# Editing an antibody against a bacterial helix-turn-helix regulator

The target, a bacterial helix-turn-helix transcriptional regulator: MKGTHLGEFEELVLLTVGILDGEAYGISVMDEIETHAERKVSISTIHATLYRLESKGFIESYNGEPSATRGGRSKRLYRINMDGQRALEKVRMQRERMWELLPKNAF

The starting antibody Fv, heavy and light variable domains: VH: QVQLVQSGAEVKKPGASVKVSCKASGYTSTDGNVHWVRQAPGQRLEWMGWITLKVGYARYSQKFQDRVTITRDTSTTTAYMELSSLRSEDTAVYYCALRPLPPGNSYETIWGQGTMVTVSS VL: DIVMTQSPDSLAVSLGERATINCKSSQSLYDSEDDDNFLAWYQQKPGQPPNLLIYWGDIRASGVPDRFSGSGSGTDFTLTISSLQAEDVAVYYCHQSYLGTRTFGGGTKVEIK

In silico complex, binder last:
């Protein structure tokens, strides 16, 4: 069952995964969000959000070679899929429609 | 088999710009990123920046960010590095390196052959 | 940018002996959530581009002989060549990929004594 909603922070993380295009992992996503959004977020919050986006079917993960010395742990990398791209586009289009409804003298 | 083929050696005067190309021959994916690394004669490797091939998002070393521009052409799977305001200390071999992103576990970086750029009056 | 400091600058080792190269980063390269160190080792021979030896601190790249090993975590890392061969004469670089930028160490030239 695919998710129908992107939270604001989920949208930010999903955009960042798309921008990094295969260089997306917890630390790189955190660093890019601090750089582009001036928003300091913990690494555990980033990982929790990445797991939620994956469970919603918007990103896919893949692993590098595990380390035998560390009990087979490996780096998780993320990539946005077509459903994730569509989710981003849907939010962008909804906001564009709402901006167009604002009175032209509202600002 | 993927190969990175770089443009040929260049000789430039101080104050000029140079643009080095890096074609990823045989790379059929639109994913991946290209790094640019230089090495002056007898000196250490210096990372200059990288670009994502699909998106065109680039990050730069702080040292070079004011003078370097990295771009790509998706139709030819080619990355470019342009360094402006050249000085004699920019004399170096300039390498491109592709980090491919096939599904799976490839962590190999594929290096270009290097492009010698000589800056002299 | 993260500063990477290698030692020694050069090292002369007899054939069959152990060579040890150290690398220190200005900040931790360890991610406790993924249990990974974002540290690689490269070998460069004259006139050639670098070759990857070790990634994630301690994993040998494909085709790299068992005599090469990486160890350490956080800010302190070591490359060990357990029994130096003539073909191991090269410059060795550590490399960080922790944040969105990259940094090479200054290099260590390894020679036969």
């Amino acid at each position: 069952m695919k998710g129908t909603h992107l939270g604001e922070f989920e949208e930010l993380v999903l955009l960042t995964v798309g921008i990094l295009d295969g260089e997306a992992y917890g630390i790189s996503v955190m660093d890019e969000i601090e750089t582009h959004a001036e928003r300091k977020v913990s690494i555990s919050t980033i990982h929790a959000t990445l797991y939620r986006l994956e469970s919603k079917g918007f990103i896919e993960s893949y692993n590098g070679e595990p380390s035998a010395t560390r009990g087979g742990r490996s780096k998780r990398l993320y990539r946005i899929n077509m459903d994730g791209q569509r989710a981003l586009e849907k939010v962008r289009m909804q906001r564009e429609r709402m901006w167009e409804l604002l009175p032209k003298n509202a600002f | 088999q993927v190969q990175l083929v770089q443009s040929g050696a260049e000789v430039k005067k101080p104050g000029a710009s140079v643009k080095v190309s890096c074609k990823a021959s045989g790379y059929t994916s639109t994913d991946g990123n290209v790094h640019w690394v230089r090495q002056a004669p007898g000196q250490r490797l210096e990372w200059m920046g990288w670009i994502t091939l699909k998106v065109g998002y680039a990050r730069y070393s702080q040292k070079f960010q004011d003078r370097v521009t990295i771009t790509r052409d998706t139709s030819t799977t080619t990355a470019y590095m342009e360094l402006s305001s050249l000085r004699s200390e920019d004399t170096a071999v300039y390498y491109c390196a592709l980090r491919p992103l096939p599904p799976g576990n490839s962590y190999e970086t594929i290096w270009g052959q290097g492009t010698m750029v000589t800056v002299s009056s | 940018d993260i500063v990477m400091t290698q030692s020694p600058d050069s090292l002369a080792v007899s054939l069959g002996e152990r060579a040890t190269i150290n690398c220190k980063s200005s900040q931790s390269l360890y991610d406790s959530e993924d249990d990974d160190n974002f540290l690689a080792w490269y070998q460069q021979k004259p006139g050639q581009p670098p070759n990857l030896l070790i990634y994630w601190g301690d994993i040998r790249a494909s085709g790299v002989p068992d005599r090469f090993s990486g160890s350490g975590s956080g800010t302190d890392f070591t490359l060990t060549i357990s029994s130096l061969q003539a073909e191991d004469v090269a410059v060795y670089y550590c490399h960080q990929s922790y944040l969105g930028t990259r940094t090479f160490g200054g290099g260590t030239k390894v020679e036969i004594k």

The heavy chain meets an acidic stretch of the target around Asp21, Glu23 and Glu32. The light chain reaches Tyr25, Ile27 and His47, and a basic loop carrying Arg70. Numbering runs sequentially along each chain; antibody residues are marked heavy or light, and all others are the target's.

Every structure and binding effect here is predicted by computer, not measured in a laboratory. Each mutant is built on and compared with the reference, the best design so far.

## Around Glu23 and His47

The first mutant has lysine in place of heavy Asn33, methionine in place of heavy Thr52, threonine in place of light Asp31 and glutamine in place of light Glu33. It ranks far worse, and no reliable complex is predicted. The original heavy residues touch Glu23 and Asp21, so longer replacements may crowd that loop.

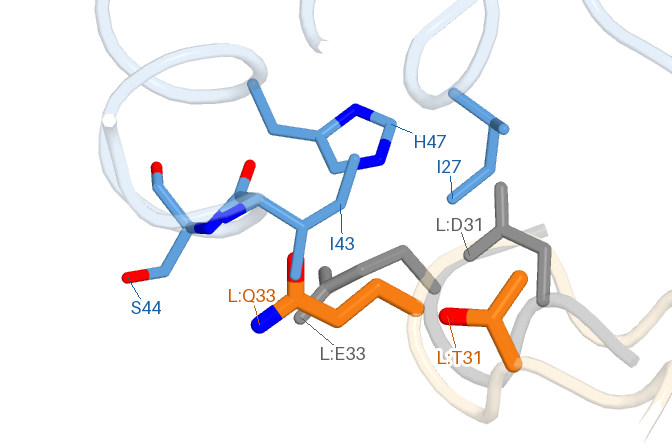
Glutamine at light 33 and threonine at light 31 near Ile27, Ile43, Ser44 and His47, with old side chains gray, new ones orange and target residues blue. Only one of the repeated predictions is pictured each time, with dashes for its possible hydrogen bonds; the discussion ignores those that don't recur across predictions.

With phenylalanine in place of both heavy Tyr107 and light Glu33, computed binding is essentially unchanged. The heavy ring settles against Gly64, while the light ring keeps His47 but loses Ile43. The reference stays.

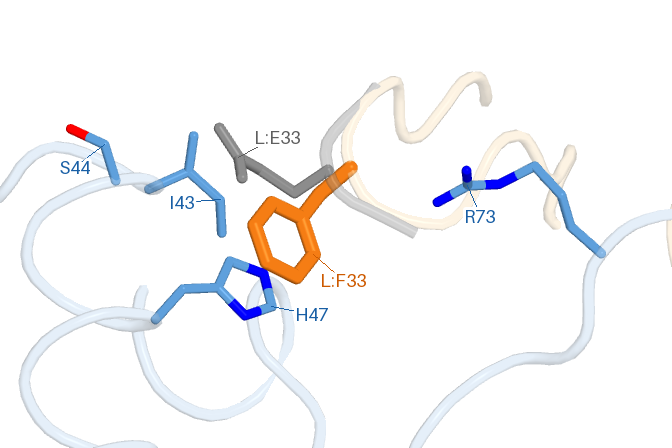
Phenylalanine at light 33 with Ile43, Ser44, His47 and Arg73.

Aspartate in place of heavy Asn33 and glutamate in place of heavy Arg99 send computed binding sharply down, leaving the pose uncertain. A hydrogen-bond donor and a salt-bridge partner of Glu23 both become acids, which probably repel it.

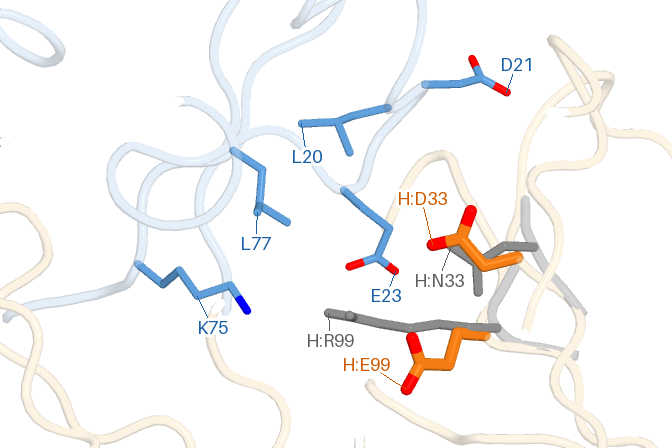
Aspartate at heavy 33 and glutamate at heavy 99, overlaid on the earlier pose near Asp21 and Glu23.

Serine in place of heavy Asn33, with lysine in place of heavy Glu108, ranks far better and becomes the reference. Serine keeps the hydrogen bond to Glu23, heavy His35 adds another, and heavy Lys54 gains a backbone bond to Asp21. The smaller side chain may let this loop seat better. Heavy Lys108 makes no lasting contact, but its charge could suit the acidic patch, so neither edit takes sole credit.

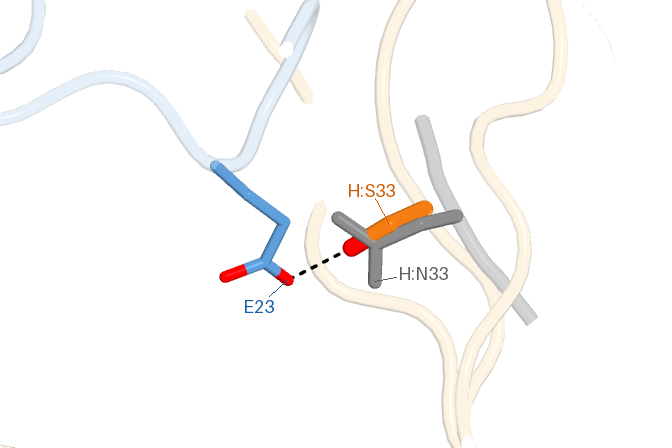
Serine at heavy 33 beside Glu23.

## Heavy CDR2 and the CDR3 loops

The next mutant carries asparagine in place of heavy Tyr57, aspartate in place of heavy Ser106, phenylalanine in place of heavy Tyr107 and isoleucine in place of light Arg102. Computed binding falls steeply. Asparagine misses Glu32 and His36, and isoleucine cannot form the salt bridge to Glu23. In this reference heavy Tyr107 bonds to the backbone of Tyr62 and Asn63, which the ring without its hydroxyl does not.

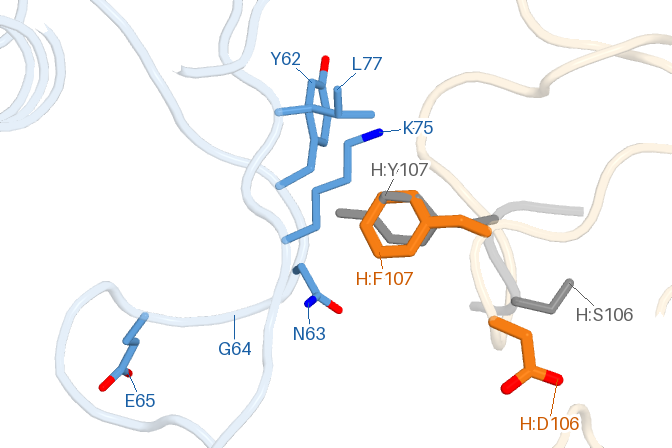
Phenylalanine at heavy 107 and aspartate at heavy 106 near Tyr62, Asn63, Gly64 and Leu77.

Glutamine in place of heavy Tyr57 and methionine in place of light Ser97 also rank far worse. Glutamine preserves the hydrogen bonds to Glu32 and His36 but not the packing on Glu32. Methionine keeps its backbone bond to Tyr25, while neighbouring light Tyr98 loses its own. Hydrogen bonding alone may not replace the aromatic ring, though methionine's bulk could also be responsible.

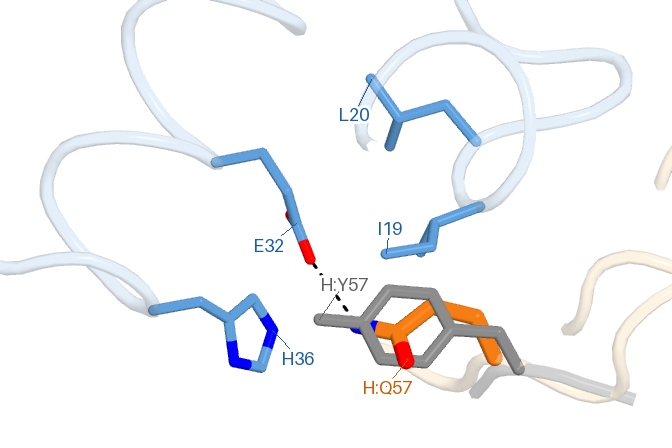
Glutamine at heavy 57 with Ile19, Leu20, Glu32 and His36.

Now come serine in place of heavy Thr52, leucine in place of light Phe38, histidine in place of light Tyr55 and proline in place of light Gly100. Computed binding goes up, and all four are carried into the new reference. Serine adds a hydrogen bond to Asp21, and proline rests on Ser28 and target Asp31, where glycine had no stable contact. These gains plausibly outweigh leucine's reduced reach, now limited to Tyr25, and histidine's lack of contact.

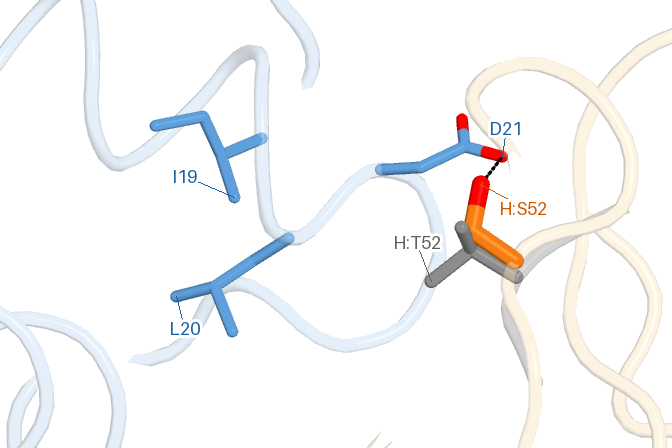
Serine at heavy 52 beside Ile19, Leu20 and Asp21.

A mutant with tyrosine in place of heavy Gly32, methionine in place of heavy Leu101, phenylalanine in place of light Leu38 and glutamate in place of light Arg102 ranks far worse. The pose shifts, glycine's backbone bond to Asp21 disappears, and methionine loses Tyr62. Glutamate also removes a salt bridge to Glu23, and probably repels that residue.

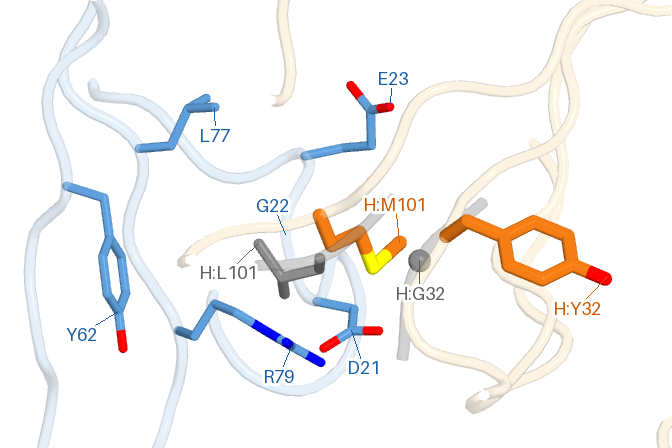
Methionine at heavy 101 and tyrosine at heavy 32 near Asp21, Gly22, Tyr62 and Arg79.

## The light-chain side

With tyrosine in place of light Asp31 and phenylalanine in place of light Tyr98, computed binding drops a long way. Yet the new tyrosine spreads over Tyr25, Gly26, Ile27 and His47, and phenylalanine retains the old contacts. Several heavy-chain contacts with Asp21 vanish, suggesting that added bulk here disturbs the fit elsewhere.

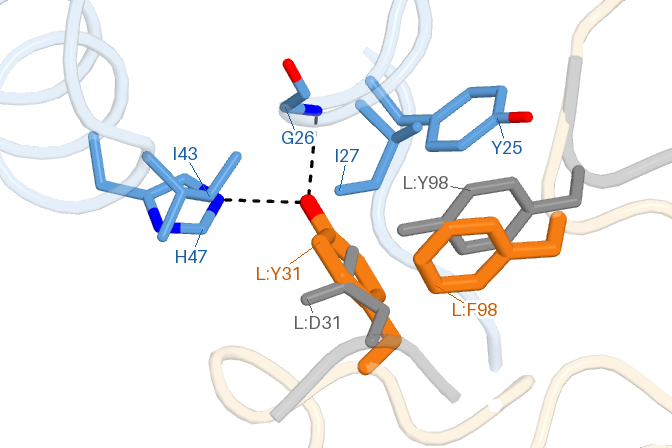
Tyrosine at light 31 and phenylalanine at light 98 near Tyr25, Gly26, Ile27 and His47.

Another mutant combines glutamate in place of heavy Arg59, threonine in place of heavy Pro103, glutamate in place of light Asp34 and leucine in place of light Arg102. It ranks far worse, with no dependable pose. Losing arginines that pair with target Asp31, Glu32 and Glu23 is the likeliest cause, although the replaced proline and aspartate also made contacts.

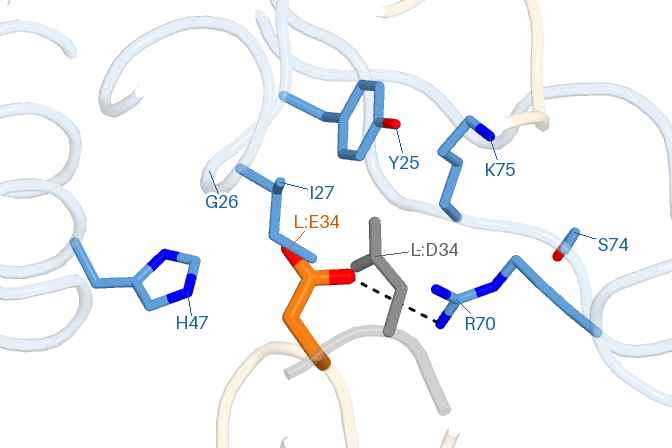
Glutamate at light 34 with Arg70, Ser74 and Lys75.

For threonine in place of light Ser32 and tyrosine in place of light Trp56, computed binding goes down sharply. Threonine, like serine, only grazes Ile43. Tyrosine trades tryptophan's packing on Gly64 and Arg76 for Ser74 and Lys75, so the broader ring may fit this loop better.

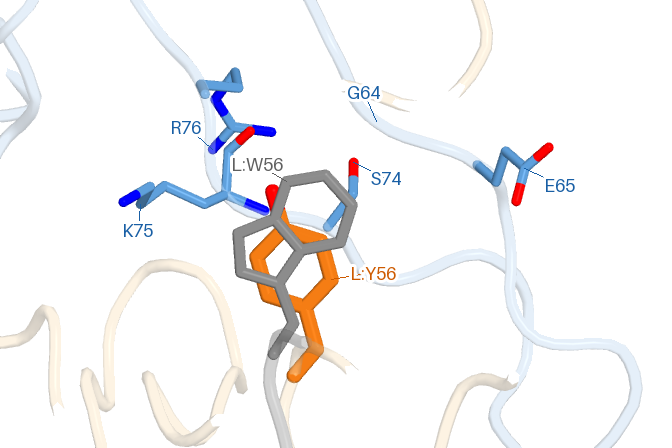
Tyrosine at light 56 among Gly64, Ser74, Lys75 and Arg76.

## From Asp21 to the Tyr62 strand

Asparagine in place of heavy Asp31, tyrosine in place of heavy Lys54, threonine in place of heavy Tyr57 and serine in place of light Asp31 together rank worse. The antibody shifts, and the salt bridge to Arg79 becomes a hydrogen bond. The new tyrosine lies against Asp21 and Arg79, but the short threonine misses Glu32 and His36, and serine loses His47.

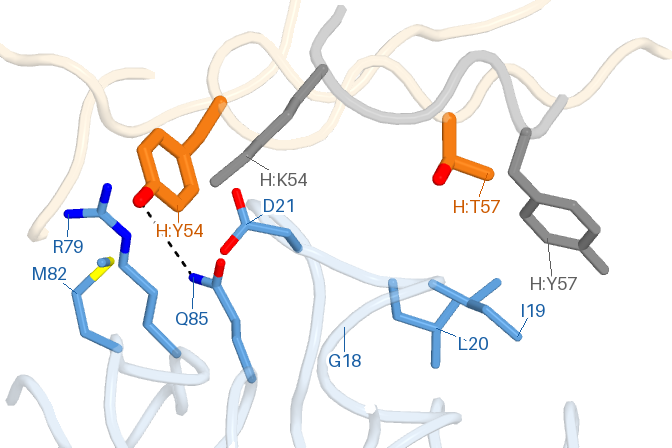
Threonine at heavy 57 and tyrosine at heavy 54 near Ile19, Asp21 and Arg79.

Computed binding goes down with threonine in place of heavy Ser52, valine in place of heavy Pro102, aspartate in place of heavy Asn105 and glycine in place of light Glu33. Restoring threonine forfeits the hydrogen bond to Asp21, consistent with serine having helped earlier. However, valine also loosens contact with Tyr62, and glycine gives up packing on Ile43, Ser44 and His47.

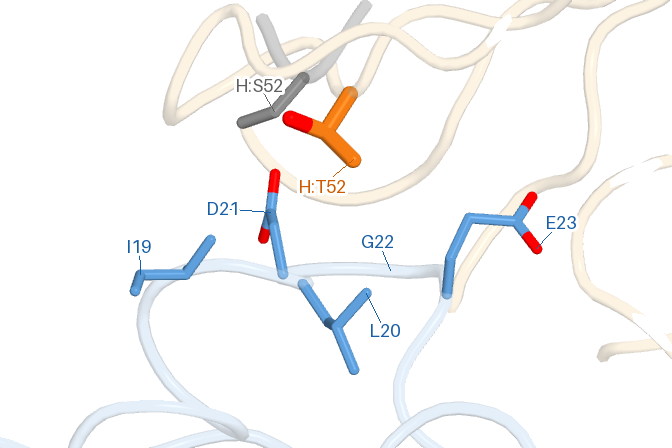
Threonine at heavy 52 beside Leu20, Asp21 and Gly22.

The mutant with asparagine in place of heavy Asp31 and tryptophan in place of heavy Tyr107 ranks far worse. The salt bridge to Arg79 goes, as do tyrosine's bonds to the backbone of Tyr62 and Asn63. Tryptophan lies toward Gly64 and Glu65 instead, apparently without making up the loss.

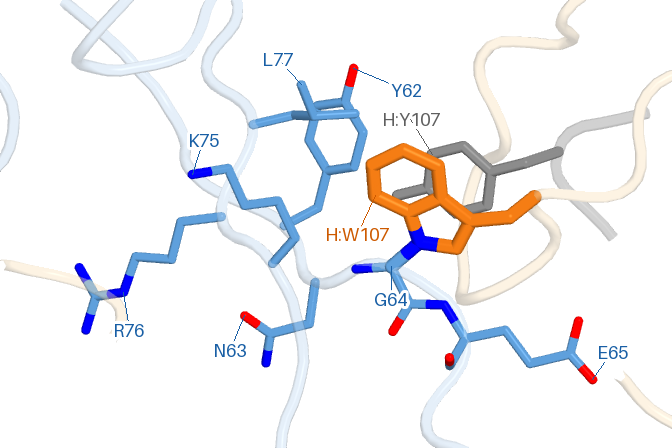
Tryptophan at heavy 107 with Tyr62, Asn63, Gly64, Glu65 and Leu77.

A large fall in computed binding follows tyrosine in place of heavy Asp31, asparagine in place of heavy Lys54, histidine in place of heavy Tyr57 and phenylalanine in place of light Pro100. Histidine no longer reaches His36, phenylalanine loses proline's packing, and the salt bridges to Arg79 and target Asp31 disappear. Any of these could contribute.

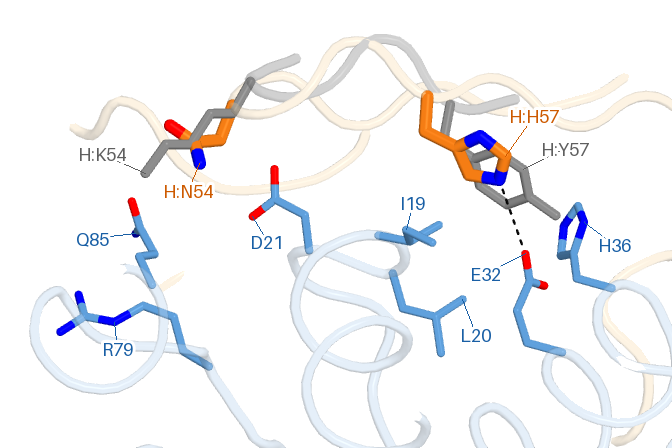
Histidine at heavy 57 and asparagine at heavy 54 near Ile19, Asp21, Glu32 and His36.

Histidine in place of both heavy Leu101 and light Pro100 ranks far worse. The heavy histidine exchanges Arg79 for Leu77, while the light one leaves Ser28 and bonds to target Asp31 and Glu32. These contacts do not clearly explain so large a drop.

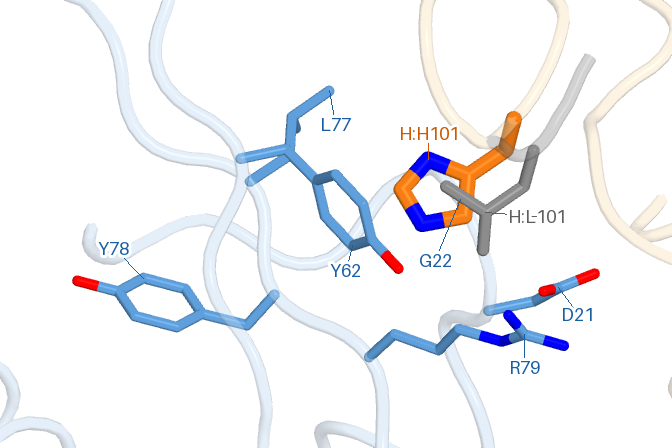
Histidine at heavy 101 with Gly22, Tyr62, Leu77 and Arg79.

## What the target wants

The best design carries heavy Ser33, Ser52 and Lys108 with light Leu38, His55 and Pro100. It ranks far better than the start, and its interface is predicted with confidence.

Its sequence: VH: QVQLVQSGAEVKKPGASVKVSCKASGYTSTDGSVHWVRQAPGQRLEWMGWISLKVGYARYSQKFQDRVTITRDTSTTTAYMELSSLRSEDTAVYYCALRPLPPGNSYKTIWGQGTMVTVSS VL: DIVMTQSPDSLAVSLGERATINCKSSQSLYDSEDDDNLLAWYQQKPGQPPNLLIHWGDIRASGVPDRFSGSGSGTDFTLTISSLQAEDVAVYYCHQSYLPTRTFGGGTKVEIK

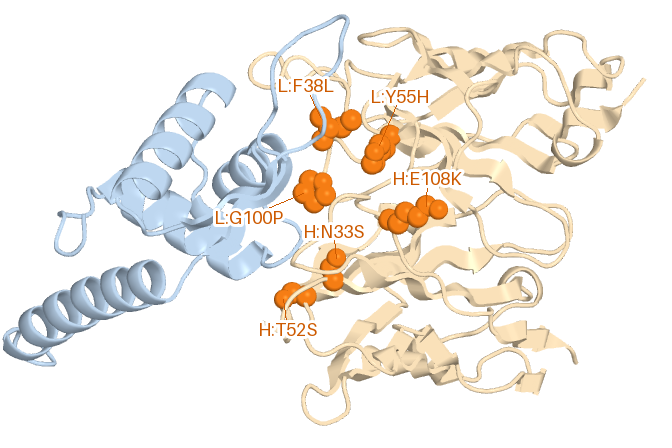
The final complex, target pale blue and antibody pale orange, with side chains that differ from the start as orange spheres.

Because edits came in groups, preferences at single positions remain inferences. The predictions favor small hydrogen-bond donors at heavy 33 and 52, facing Glu23 and Asp21. They also favor arginines at heavy 59, heavy 99 and light 102 against the target's acids, and aspartate at heavy 31 opposite Arg79.

Around these charges, the preferred design keeps tyrosines at heavy 57 and 107, which both pack and hydrogen-bond. It has compact nonpolar side chains at heavy 101 to 103 and light 100, and tryptophan at light 56. The predictions argue against acids facing Glu23 or Glu32, bulky residues crowding the Asp21 loop, and extra local contacts gained at that loop's expense.